Editing a nanobody against a plasmid-related protein

The target is a plasmid-related protein, with this sequence: MTMEDTLLQRFGPLLSIAQLASVLHRSPDGLRISLRATNEWSQRINKARLKIGRRVYFRTSQIAKALSDESLY

The starting binder is a nanobody, numbered sequentially along its chain: DVQLVESGGGLVQPGGSLRLSCAASGFVDLIKIMGWFRQAPGKEREFIGAINTFTGSTYYAVSEKGRFTISRDNSKNTLYLQMNSLRPEDTAVYYCAALAIGGRGGLRPENVNYWGQGTLVTVSS

A model of the two together, with the target as the first chain:
């Protein structure tokens, strides 16, 4: 089962900030701070960002893509 | 969170074989890389190899090529290390390690999110 399938099955098509923080092994506040940075990692994660009214979500499929390219060692 | 428990260590004669296990529990579906390290007395923790839990791709330290095999049983969330042709210099505490989906970099000691307690392997006549 792919990372995308795992995340979709567990969380559905959208992640709240709290859910994304859990996925990233971070606190929600730590994540908010990280996402304000202007580095490549934060830019990749923020591409998944979607604002619906006052609430911020992240598209699960785009998060899976952003996280899939890391090397083993 | 994730807990890792190693087992299977013990005393084995030179030339022998041993299979180590690492049982993972908790939020294990959020782990992307698992692997093995070892630490001999007075030495730094040494990387052995790693596996991507989603693709099954493996990577081994050059020095371990051919003698050690990493595998994983997804249904049991258990990582294995098959060690063959054991030598006295393989005597060490063997540690299971895991890197979460959101962890940066590869499976290096400074990036590891979860460590097991270790299992002792002694290779001696």
């Amino acid at each position: 089962m792919t990372m995308e399938d795992t995340l979709l099955q567990r969380f559905g098509p959208l992640l709240s900030i709290a859910q994304l923080a859990s996925v990233l092994h971070r606190s929600p506040d730590g994540l908010r701070i990280s996402l304000r940075a202007t580095n490549e990692w934060s830019q990749r994660i923020n591409k998944a960002r979607l604002k619906i009214g006052r609430r911020v979500y992240f598209r699960t499929s785009q998060i899976a893509k952003a996280l899939s390219d890391e090397s083993l060692y | 969170d994730v807990q890792l428990v190693e087992s299977g260590g013990g005393l084995v004669q030179p030339g022998g074989s041993l299979r180590l296990s690492c049982a993972a529990s908790g939020f294990v579906d959020l782990i992307k890389i698992m692997g093995w390290f070892r630490q001999a007395p007075g030495k730094e923790r040494e990387f052995i190899g790693a596996i991507n839990t989603f693709t099954g791709s493996t990577y081994y330290a050059v020095s371990e090529k051919g003698r050690f095999t990493i595998s994983r049983d997804n249904s049991k969330n258990t990582l294995y290390l098959q060690m063959n042709s054991l030598r006295p210099e393989d005597t060490a505490v063997y540690y299971c390690a895991a890197l979460a989906i959101g962890g940066r970099g590869g499976l290096r000691p400074e990036n590891v999110n979860y460590w097991g307690q270790g299992t002792l392997v002694t290779v001696s006549s």

All structures and changes in binding described here are predictions, not measurements.

The first variant changes binder lysine 32 to histidine in CDR1 and asparagine 113 to threonine in CDR3. Together they are predicted to boost binding. Lys32 has no stable partner, whereas His32 rests against target Met3 and Ser68. Position 113 touches target His25 before and after, and binder Gly105 and Gly106 gain backbone hydrogen bonds to target Glu70. Neither edit can be credited alone, and both are carried forward.

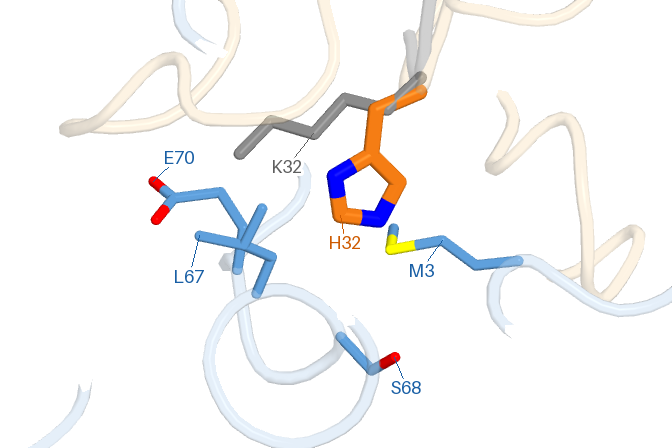
Lysine 32 to histidine, with the old side chain gray, the new one orange, and target Met3, Leu67, Ser68 and Glu70 blue. Dashes in these pictures mark polar contacts in a single prediction; a bond that most other predictions lack is treated as absent in the text.

Changing phenylalanine 54 to tryptophan in CDR2 is predicted to diminish binding sharply. Phe54 lies against target Thr2 and Met3, near the start of that chain. The larger indole ring may not fit there, though the variant's structure is too uncertain to show this. Phe54 stays.

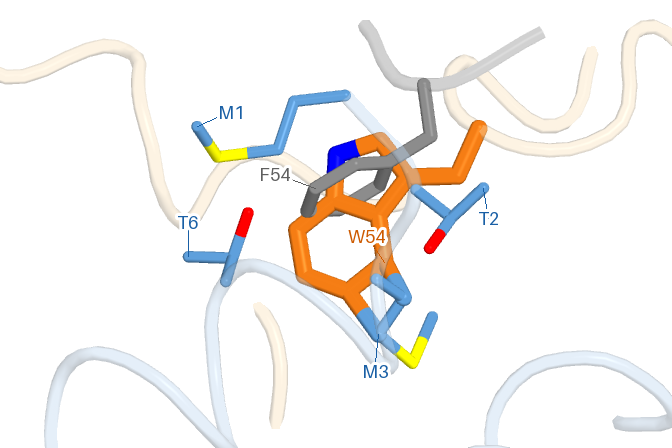
Phenylalanine 54 to tryptophan, beside target Met1, Thr2, Met3 and Thr6.

Also in CDR2, tyrosine 59 to valine leaves predicted binding about the same. Tyr59 reaches both Leu72 and Tyr73 of the target, while the shorter valine keeps only Leu72. This suggests that the contact with Tyr73 is dispensable at this position. The edit is not kept.

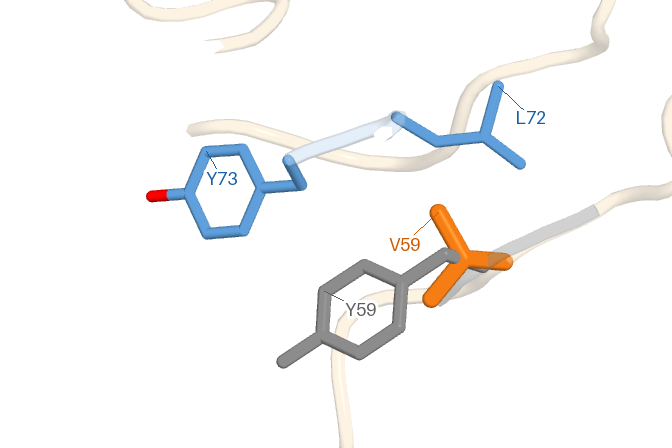
Tyrosine 59 to valine, with target Leu72 and Tyr73.

The next edit, aspartate 29 to isoleucine in CDR1, is predicted to diminish binding greatly. Asp29 sits against target Thr6 and forms a salt bridge with target Arg10. Isoleucine cannot be placed reliably, but a branched hydrocarbon is plausibly a poor substitute for a carboxylate beside a positive charge. Asp29 is retained.

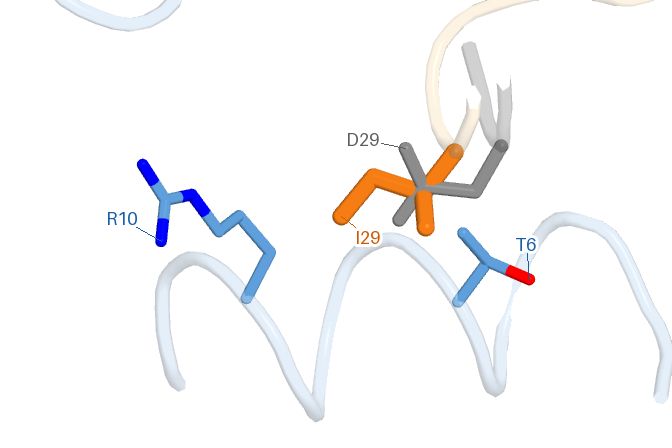
Aspartate 29 to isoleucine, near target Thr6 and Arg10.

Two CDR2 edits come together, asparagine 52 to phenylalanine and phenylalanine 54 to threonine. The pair is predicted to diminish binding severely and is dropped. Asn52 only grazes target Leu72, while Phe54 covers target Thr2 and Met3. The variant gives no trustworthy structure, so the cause could be added bulk at 52, the lost ring at 54, or both.

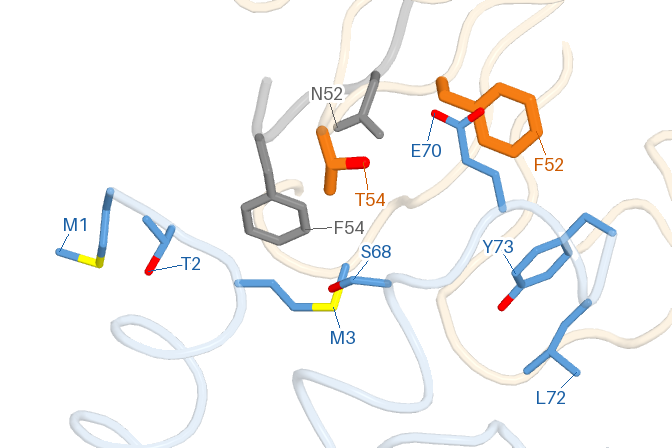
Asparagine 52 to phenylalanine and phenylalanine 54 to threonine, with target residues including Thr2, Met3 and Leu72.

In CDR3, arginine 104 to glutamate is combined with tyrosine 114 to arginine, and the result is predicted to diminish binding by a wide margin. Arg104 leans on target Trp41, close to the like charge of target Arg26. Glu104 keeps that packing and adds a salt bridge to Arg26 and a hydrogen bond to Trp41. Meanwhile, Arg114 loses the faint contact that Tyr114 makes with target His25, and binder His32 parts from target Ser68. These modest losses do not readily explain the outcome, and neither edit is tested alone. An attractive new charge pair does not guarantee a better design, and both edits are discarded.

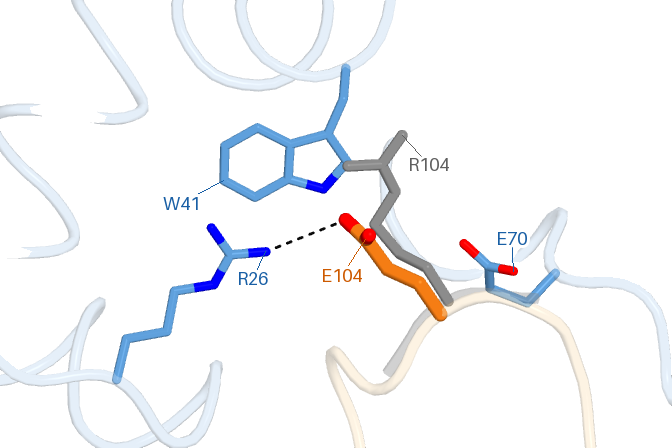
Arginine 104 to glutamate, with target Arg26, Trp41 and Glu70.

Another CDR3 variant takes glycine 105 to histidine, which is predicted to diminish binding strongly. Gly105 hydrogen-bonds through its backbone to target Glu70, and the histidine's contacts are unresolved. Glycine allows tight turns and close approaches, so a bulky side chain may disturb the loop shape behind that bond. Gly105 remains.

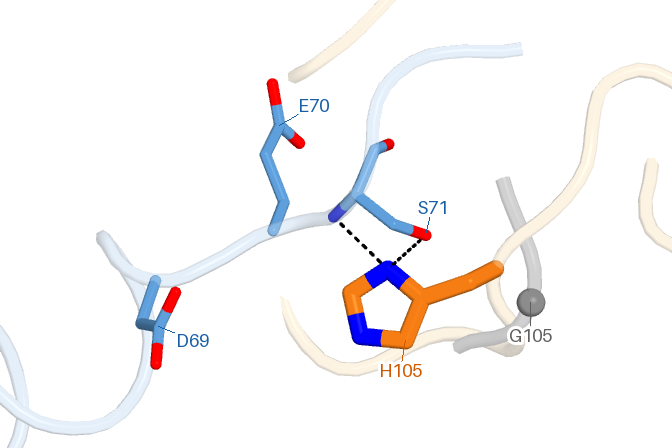
Glycine 105 to histidine, beside target Asp69, Glu70 and Ser71.

Back in CDR2, phenylalanine 54 to valine is predicted to diminish binding greatly and is not adopted. No dependable geometry emerges, but valine may be too short to cover target Thr2 and Met3 as the phenyl ring does. Since the larger tryptophan also fares badly, the site seems to select for size and shape as well as hydrophobicity.

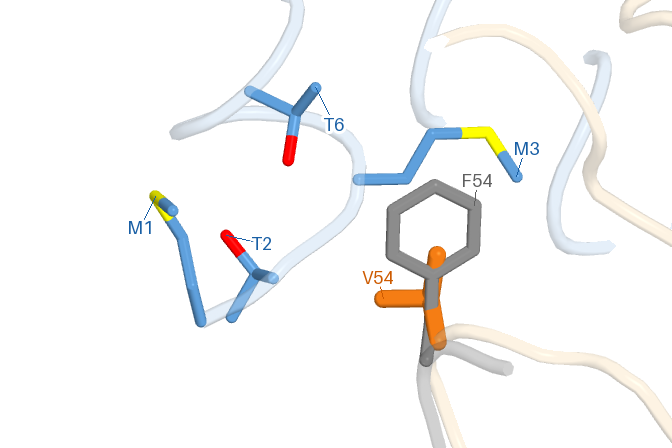
Phenylalanine 54 to valine, with target Met1, Thr2, Met3 and Thr6.

Changing histidine 32 to arginine in CDR1 is predicted to diminish binding relative to the best design so far. Both side chains touch target Met3, but arginine trades target Ser68 for Glu70, and binder Gly106 loses its backbone hydrogen bond to that glutamate. New contacts from binder Phe54 to target Thr6 and from binder Ile101 to target Leu7 apparently do not compensate. The Gly106 bond is also absent with the original lysine, so a long cationic side chain here may interfere with it. His32 stays.

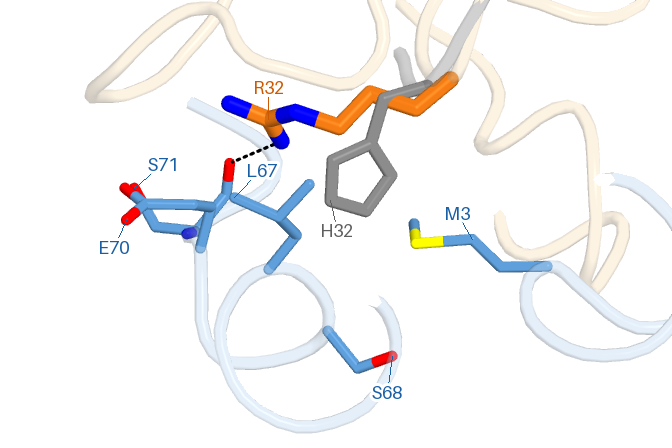
Histidine 32 to arginine, among target Met3, Leu67, Ser68, Glu70 and Ser71.

With isoleucine 101 to valine in CDR3, predicted binding is essentially unchanged. Both branched hydrophobic side chains nestle against target Met3, so the extra carbon of isoleucine seems to matter little. The best design so far keeps Ile101.

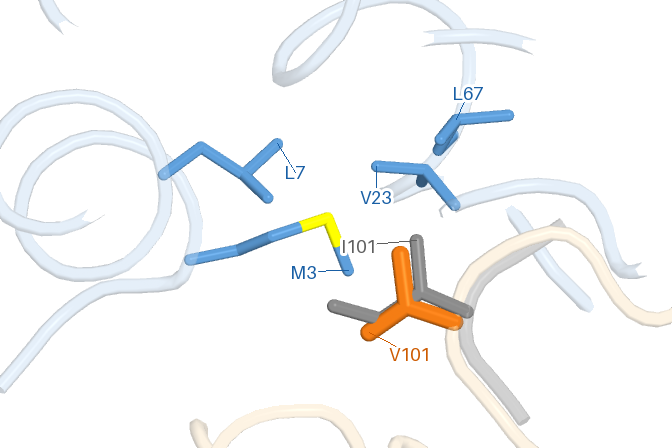
Isoleucine 101 to valine, with target Met3, Leu7, Val23 and Leu67.

In CDR1, leucine 30 to asparagine is predicted to boost binding. Leu30 simply lies against target Arg10, whereas Asn30 hydrogen-bonds to it. Binder Ile101 also gains a backbone hydrogen bond to target His25, although binder Asp29 loses its salt bridge to Arg10 in this structure. A polar amide probably suits the charged arginine better than a hydrocarbon does. The edit is carried forward.

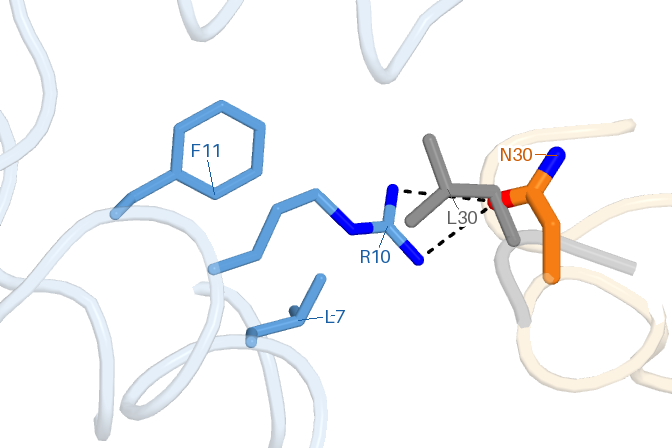
Leucine 30 to asparagine, near target Leu7, Arg10 and Phe11.

Turning arginine 108 to serine in CDR3 is predicted to diminish binding sharply. Arg108 lies against target Tyr73, and arginine's long chain and flat, charged tip generally make good partners for an aromatic ring. Serine likely lacks the reach, though its placement is uncertain. Arg108 is kept.

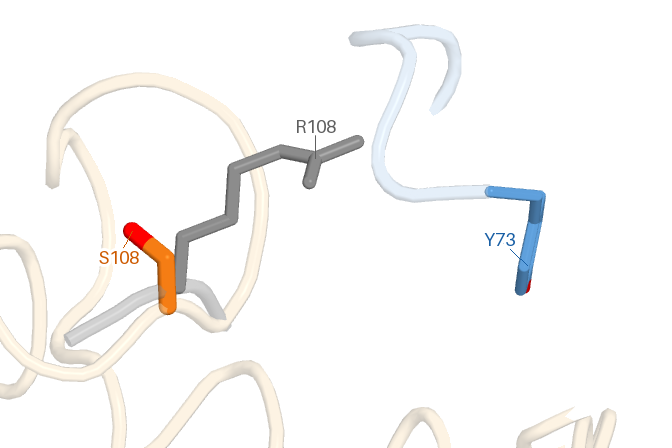
Arginine 108 to serine, beside target Tyr73.

The CDR3 edit glycine 102 to leucine is predicted to diminish binding severely and is set aside. Gly102 is just within reach of target Val23, Leu24, His25 and Leu67. The variant cannot be modelled with confidence, but so enclosed a position may have no room for leucine. Light contact need not mean there is a cavity to fill.

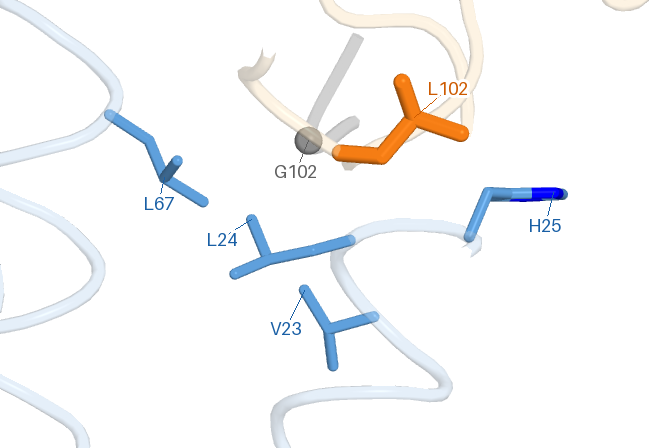
Glycine 102 to leucine, among target Val23, Leu24, His25 and Leu67.

A variant with arginine 108 to asparagine is predicted to diminish binding greatly, so Arg108 again stays. It is unclear what, if anything, replaces the contact with target Tyr73. Asparagine and serine are both short and neutral, which suggests that polarity cannot stand in for arginine's length or charge.

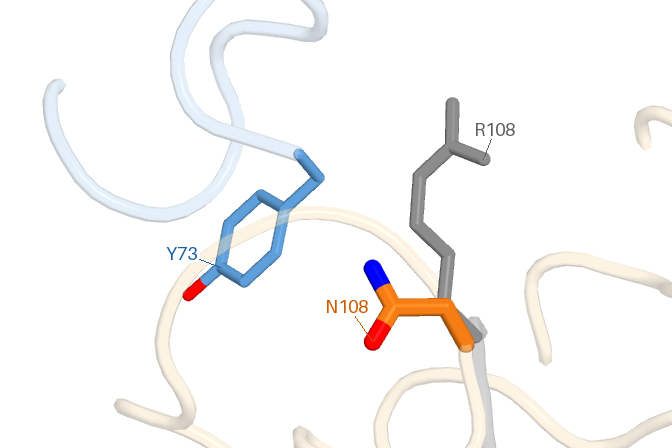
Arginine 108 to asparagine, with target Tyr73.

Further along CDR3, threonine 113 to histidine is predicted to boost binding. In the best design so far, Thr113 no longer holds a consistent contact with the target, whereas His113 settles against target His25. The imidazole ring offers more reach and a flatter surface, which may explain the gain. This edit is carried forward.

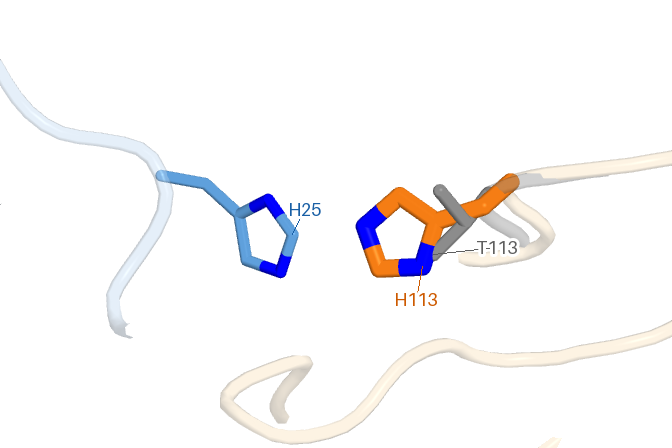
Threonine 113 to histidine, beside target His25.

Changing leucine 107 to phenylalanine in CDR3 is predicted to diminish binding strongly. The backbone-to-backbone hydrogen bond with target Leu72 survives, but its surroundings rearrange. Binder His32 and Leu99 gain contact with target Leu72, and binder Ile33 with target Tyr73. In exchange, binder Phe47 loses target Tyr73, binder Tyr59 loses target Leu72, and binder Gly105 loses its hydrogen bond to target Glu70. The bulkier ring seems to push the target's tail into a less favorable position, and Leu107 is retained.

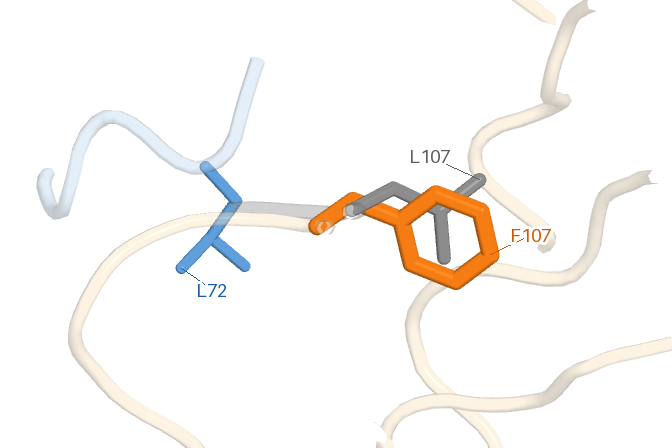
Leucine 107 to phenylalanine, near target Leu72.

The best design overall combines leucine 30 to asparagine, lysine 32 to histidine and asparagine 113 to histidine, which together are predicted to boost binding greatly over the start. Its sequence is: DVQLVESGGGLVQPGGSLRLSCAASGFVDNIHIMGWFRQAPGKEREFIGAINTFTGSTYYAVSEKGRFTISRDNSKNTLYLQMNSLRPEDTAVYYCAALAIGGRGGLRPENVHYWGQGTLVTVSS

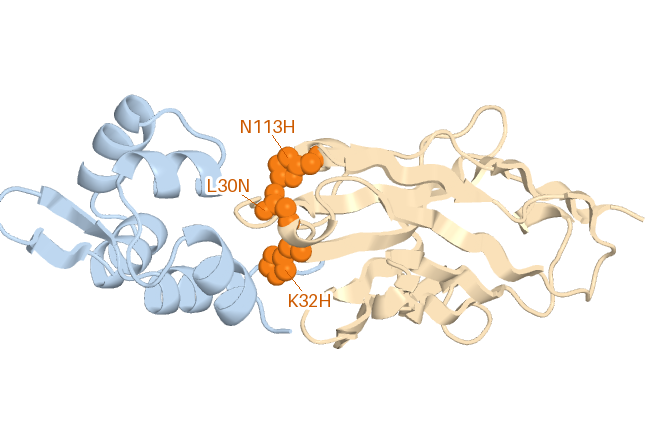
The whole final complex, with the target pale blue, the binder pale orange, and side chains that differ from the start as orange spheres.

The final interface is modelled with confidence. Along the target's first helix, the predictions favor polar partners for Arg10: a hydrogen-bonding amide at binder position 30 and a carboxylate at 29, whose salt bridge is present again in the final structure, with binder Phe27 alongside. Around target Met3 they favor closely fitted packing, from histidine at binder position 32, phenylalanine at 54, and isoleucine or valine at 101. Target His25 is best met by binder His113 and the backbone of Ile101.

At the target's tail, the favored design bonds to Glu70 through the backbones of binder Gly105 and Gly106, and to Leu72 through the backbone of binder Leu107. Binder Ile33, Phe47, Tyr59 and Arg108 gather around target Leu72 and Tyr73, with valine tolerated at 59. The predictions argue against bulky replacements for binder Gly102, Gly105 or Leu107, resizing Phe54, shortening Arg108, a hydrophobic residue at 29, arginine at 32, and pairing glutamate at 104 with arginine at 114. They favor preserving the close fit of CDR3 while adding compact polar side chains matched to their neighbors on the target.